# Editing a nanobody against an Emticicia DUF695 protein

The target was a DUF695 domain-containing protein from Emticicia: MVRFIFDSFGNSHQDTFLKIDVGIGTNAPWIADFYFIPDFLEFESTIEDEIEWKKECFKAYLEHLINLVNLNLDKTYLVFDLSDEYVSAIKLEKFIKSKSTLYRVSIVYSHKHYGWGMSYKIQQPEFIDSDWKQSDNQSWDISKNGLLKGIEWSIENLG

The starting nanobody, numbered sequentially rather than by an antibody scheme: QVQLVESGGGSVQAGGSLRLSCAASGSTFRLKTMGWFRQAPGKEREGVAALGINSGRTYYADSVKGRFTVSLDNAKNTVYLQMNSLKPEDTALYYCAAVDRYGRGTLSPDRYDYWGQGTQVTVSA

Modelled complex:
């Protein structure tokens, strides 16, 4: 199960961390900086409270991920970490096993993309597969429903 | 370096209309949000309307919603405030403001780093 955990207790820089718990085969979550998500979503709001604003921004991000999964593409890149030098994503690869549709999930990164130019408006076919490298040698299989339940859990557990 | 110049202020009777303009110049490619603020004599500056430059989303104070419309001409780096059904309580000095980052408080003056000098709007009964 893929879960996105909002951590409002940032470091001494008052950053909020996005923690990704990818489950089976790993005990260590991927930690992503919240810093780029407002720019990625082009998110502005009348909300004044910083914690409430970050939660609304993170909710909008998770809703975007649900929309991407529901495109039912053969390959989907769920961008979750952005820096000036690279981009990290959850890669979903659709396949058939015993007449069931599954997704192979892996964590990938690319130096061909970076936070400056990354936006939610970039369409999935614009992600060129050869631009991405796998971050470790682990992958696992999940159903569409299992993936969506993990994201929906994350929305329900924003704090 | 961003410079903002407002125009279009003036006097109008209640029920009338005015269109304010704000021309942005300088390093405008980084701007993310532009907004309109107003300050009546003896009152604090308050948010009126704002527009996300890239998203096209608009934000309005409750007191002006349905009467005022903010819009953008990207080619001219100019934001507009169309003010219809004007009331005497709309009388104020109107400011254009801009900021080069996304964030919270889109109708809060504290959000904005760049400010114009203001244009007067006077609505008589």

All structures and binding changes described here were predicted by computer, not measured.

## G103K + R104G

In the binder's CDR3, G103 hydrogen-bonded backbone to backbone with target S45, while R104 bonded to the backbone of target E48 and lay against E50 and W53. Here the pair raised predicted binding and became the parent sequence.

K103 took over packing on target W53, and G104 only grazed the surface. Binder R101, Y102 and Y59 gained hydrogen bonds with target Y35, D39 and the E44 side chain, respectively, which may have outweighed the lost contacts.

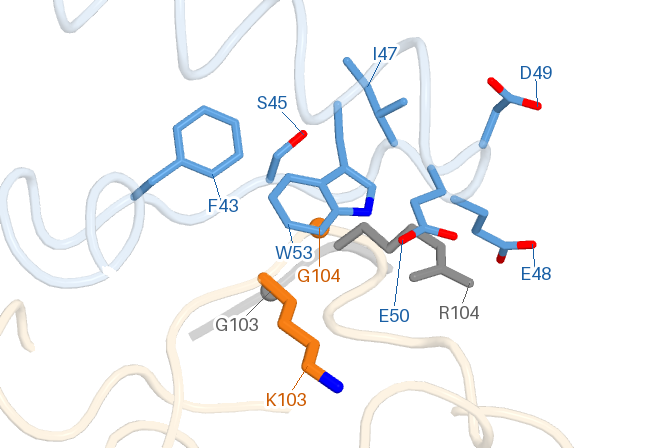
G103K + R104G near target S45, E48, E50 and W53, with old side chains gray, new ones orange and target residues blue. Each close-up shows one of several predicted models, with close polar atoms joined by dashes; the discussion ignores those that don't recur across predictions.

## Y59R + K103V + T106Y

Binder Y59, in CDR2, bonded to target E44 and rested on T46. K103 lay on target W53, and T106 paired with the S45 backbone. Against the parent sequence, this variant was predicted to be a far poorer binder.

It had no reliable docked position, so no single edit could be blamed.

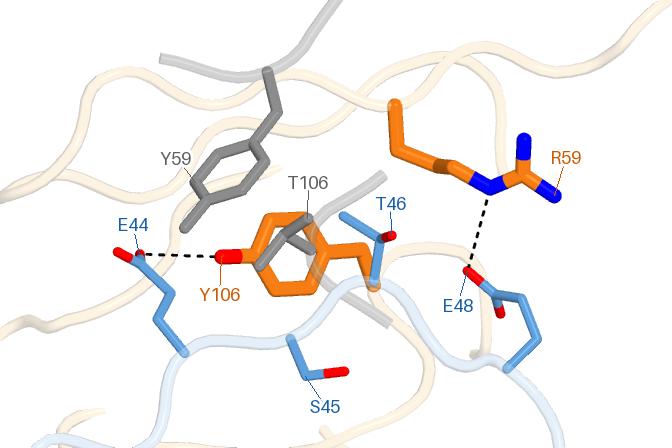
Y59R and T106Y beside target E44, S45 and T46.

## R57P + Y102F + S108A

Binder R57 brushed target E44, S108 leaned on E48, and Y102 covered P38, D39 and E42 through E44. Taken together, the edits appeared to strongly disfavor predicted binding.

The nanobody could not be placed with confidence. Proline may have distorted CDR2, or the tyrosine hydroxyl may have mattered.

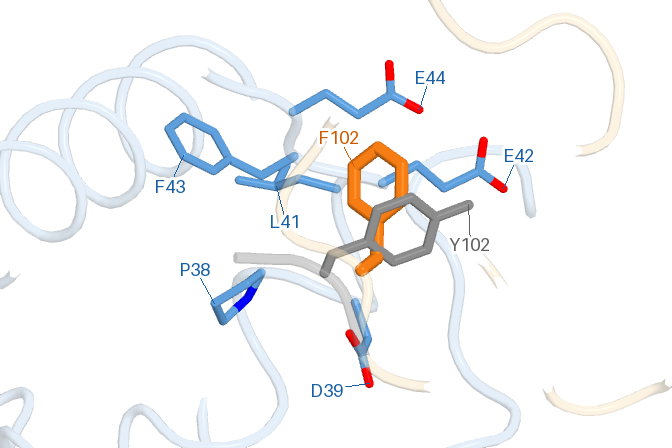
Y102F laid onto the parent's pose, near target P38, D39 and F43.

## S55F + Y59F

Binder S55 and Y59 both donated hydrogen bonds to target E44. With both replaced, the modelled hold on the target was much looser.

No dependable complex emerged. Phenylalanine cannot donate such bonds, so the carboxylate probably lost its hydroxyl partners.

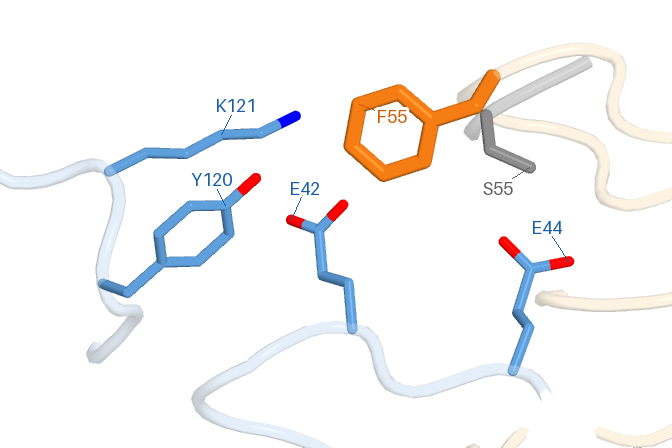
S55F near target E42, E44, Y120 and K121.

## S55D + Y102T + G105A

Binder S55 bonded to target E44, Y102 covered the patch around P38, and G105 paired with the backbone of S45 and I47. Frankly, this variant looked like a large step backward in the prediction.

Its placement was uncertain. Aspartate could repel target E44, and threonine offers much less packing surface than tyrosine.

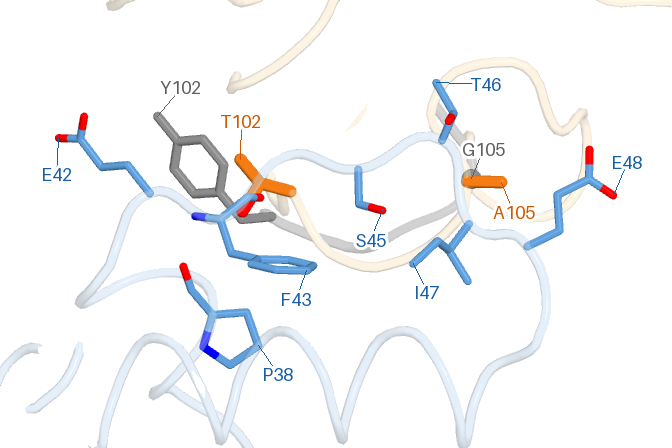
Y102T and G105A laid onto the parent's pose, near target P38, F43, S45 and I47.

## R57K + K103G

Binder R57 scarcely reached target E44, while K103 packed against W53. Computed binding for this pair was far weaker.

No convincing pose remained. Glycine gave up the packing on target W53, but the contacts did not establish the cause.

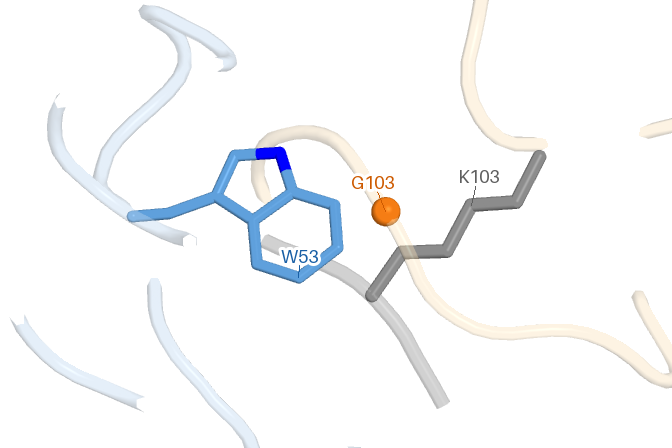
K103G laid onto the parent's pose, beside target W53.

## S55G + R101N

Binder S55 bonded to target E44, and R101 both bonded to and lay against Y35. Here the edits lowered predicted binding.

G55 merely skimmed target E42, N101 found no lasting partner, and binder Y102 lost its bond to target D39. The shorter residues apparently could not reach the old partners.

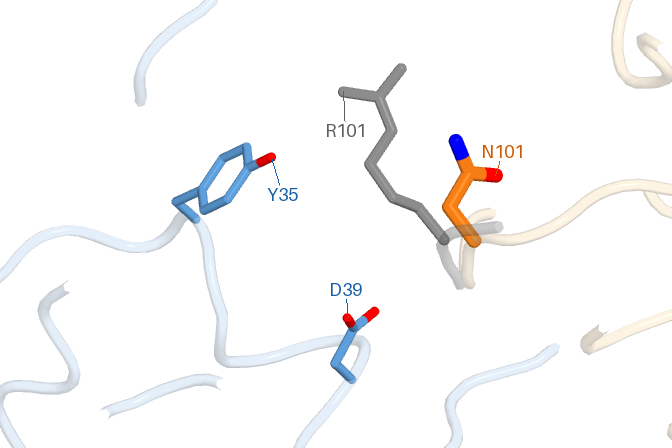
R101N near target Y35 and D39.

## Y102R + T106F

Binder Y102 spread over target P38 and its neighbors, and T106 held the S45 backbone. Relative to the parent sequence, the variant was expected to bind far more poorly.

Its docking was unresolved. Arginine's charge might suit this acidic patch, but it may have replaced the ring's packing badly, or phenylalanine may have crowded position 106.

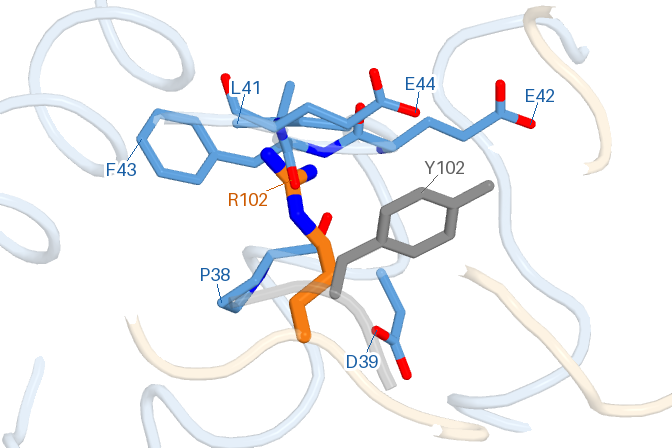
Y102R laid onto the parent's pose, near target P38, D39, E42 and F43.

## S55T + T106I

Binder S55 bonded to target E44, and T106 to the S45 backbone. Together, these edits appeared to favor predicted binding, and both entered the parent sequence.

The hydrogen bonds survived, while T55 added packing on target E42 and E44, and I106 on E44, S45 and T46. Modest additions of hydrocarbon probably filled space without disturbing the polar contacts.

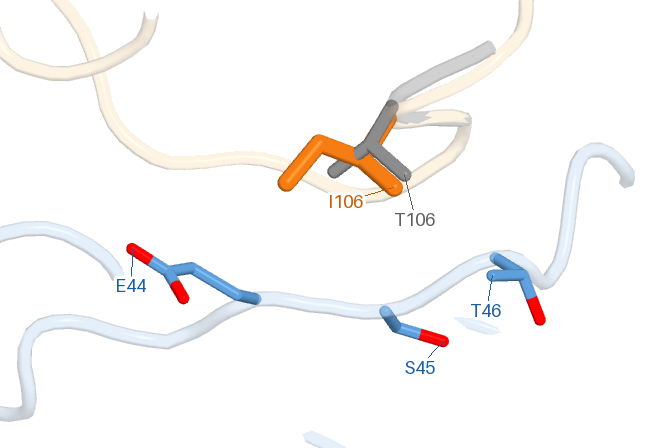
T106I beside target E44, S45 and T46.

## Y102E + G104Y

Binder Y102 sat among target D39, E42 and E44, while G104 lightly touched F43, S45, I47 and W53. The predicted grip became much looser.

There was no trustworthy pose. Glutamate probably met repulsion from the target's acids, and tyrosine may have been too bulky at 104.

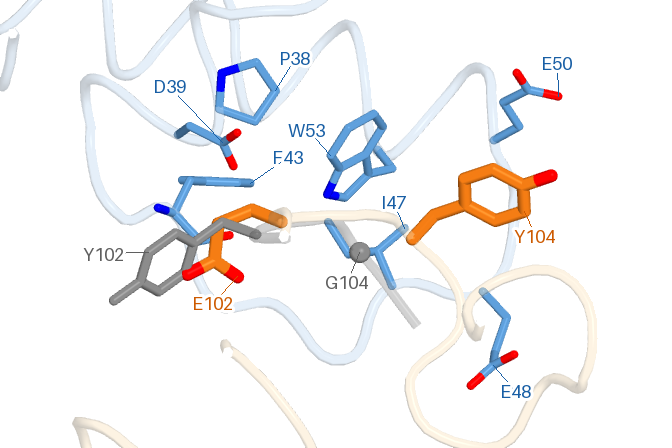
Y102E + G104Y near target D39, F43, I47 and W53.

## T33H + T55Y + G105E

Binder T33, in CDR1, grazed target E44. T55 packed on target E42 and E44 and bonded to the latter, and G105 paired with S45 and I47. As modelled, the variant looked like a major setback.

It found no settled position. A ring may not fit at 55, and E105 would bring negative charge near target E48.

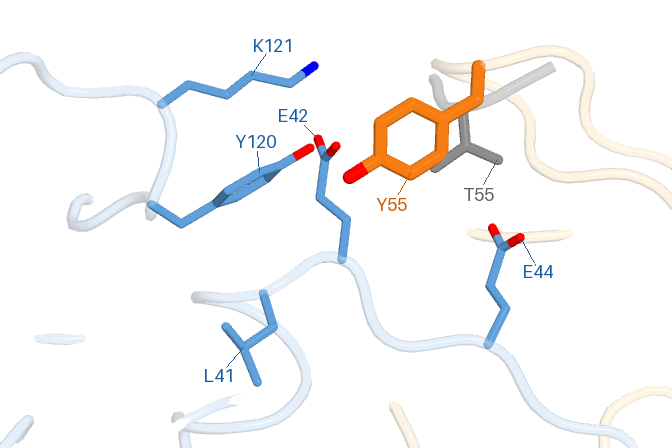
T55Y laid onto the parent's pose, near target E42, E44 and K121.

## K103G + G104R

These edits restored the starting residues where binder K103 packed on target W53 and G104 made only glancing contact. Computed binding was much weaker.

R104 regained target E48, E50 and W53, but G103 hardly engaged, and binder R101 lost target Y35 altogether. Arginine at 104 may have held the loop in an arrangement that kept R101 out of reach.

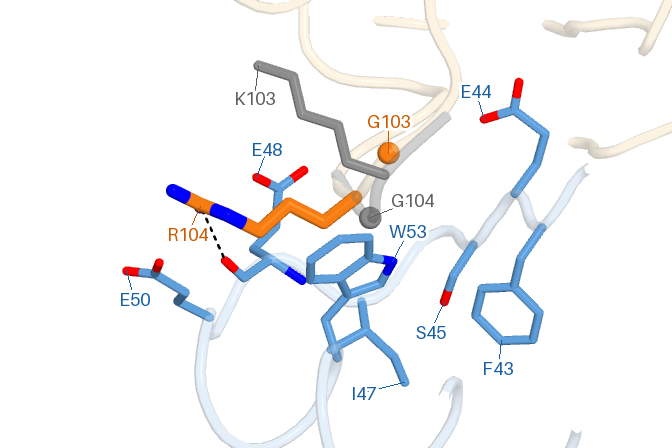
K103G + G104R near target S45, E48, E50 and W53.

## G52R + Y102L

Binder G52 just reached target E44, and Y102 covered the P38 patch. Here the pair sharply lowered predicted binding.

No credible docking resulted. Arginine may have lacked room, or leucine may have been a poor substitute for a flat ring.

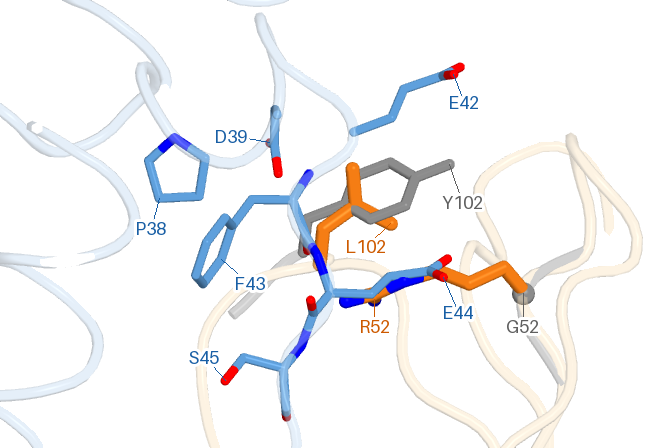
G52R + Y102L laid onto the parent's pose, near target P38, F43 and E44.

## V99R + K103G + G105M

Binder V99 had no consistent target contact, K103 lay on target W53, and G105 paired with S45 and I47. Against the parent sequence, this variant was predicted to be a better binder, and it became the new parent.

M105 kept the backbone bonds and packed on target E48 and W53, while G103 paired with the F43 and S45 backbone. Binder R111 gained a salt bridge to target E50, though R99 stayed unengaged. Methionine may have made lysine dispensable by covering the tryptophan, which could explain why K103G fared better in this company.

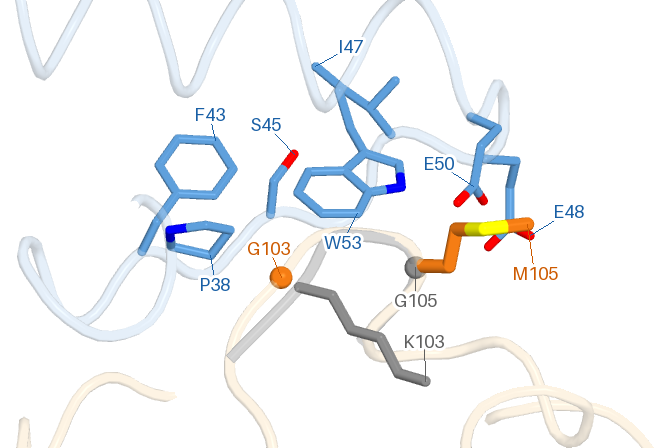
K103G and G105M near target F43, S45, E48 and W53.

## Y59T + R111L

Binder Y59 bonded to target E44 and packed on E44 and T46, while R111 formed the salt bridge with E50. As a pair, the edits appeared to weigh heavily against predicted binding.

T59 only brushed target T46, L111 had no stable contact, and binder G103 and M105 lost their bonds to target S45. Removing polar anchors on either side probably loosened the loop between them.

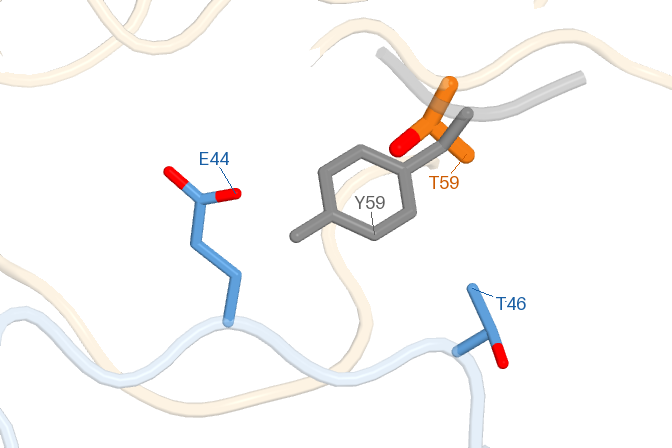
Y59T beside target E44 and T46.

## K32Q + G104F + M105V

Binder K32 grazed target E44, G104 lay lightly near F43 and I47, and M105 packed on E48 and W53. The modelled hold was far looser.

The complex was too uncertain to interpret. Phenylalanine may have crowded the loop, and valine lacks methionine's reach.

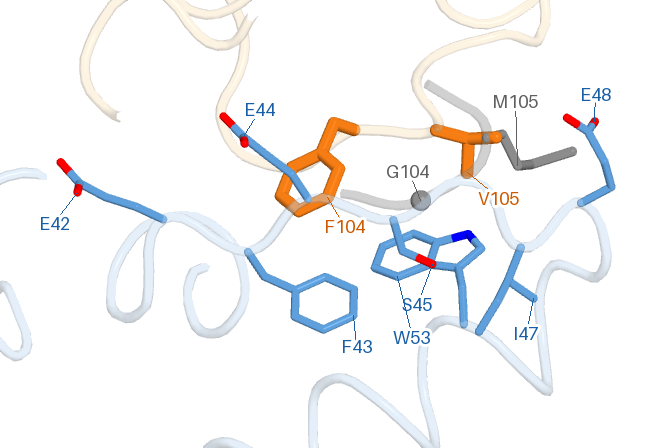
G104F and M105V laid onto the parent's pose, near target F43, I47, E48 and W53.

## What the target wants from a binder

The best design carried S55T + V99R + R104G + G105M + T106I, with position 103 back at glycine. It was predicted to bind far better than the start, with moderate confidence in its interface.

Its sequence: QVQLVESGGGSVQAGGSLRLSCAASGSTFRLKTMGWFRQAPGKEREGVAALGINTGRTYYADSVKGRFTVSLDNAKNTVYLQMNSLKPEDTALYYCAARDRYGGMILSPDRYDYWGQGTQVTVSA

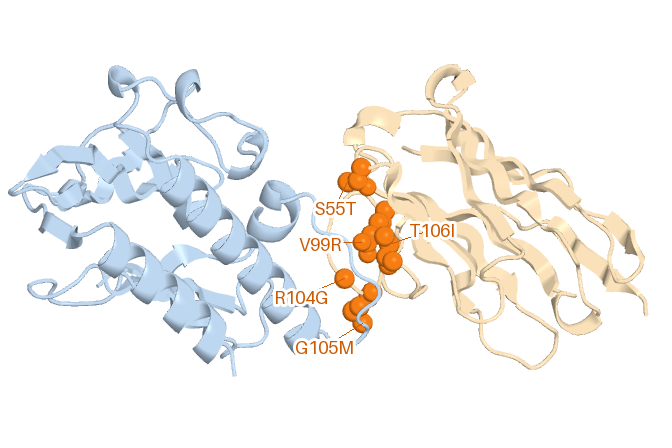
The whole final complex, with the target pale blue, the binder pale orange and side chains that differ from the start as orange spheres.

The predictions favored a CDR3 whose backbone, at 103, 105 and 106, paired with the target's loop from F43 to I47. Around it they favored tyrosine at binder 102 over target P38 and F43, methionine at 105 on target W53, and isoleucine at 106 and leucine at 107 against target T46.

The target's acids were best met by hydroxyls and arginines: binder T55, Y59 and R57 at target E44, binder R101 at target D39 and Y35, and binder R111 at target E50.

The predictions argued against acidic additions, replacing Y59 or Y102, rings at 55 or 106, and bulk at 104, where glycine fared best. Because edits always came in groups, these remained inferences rather than isolated effects.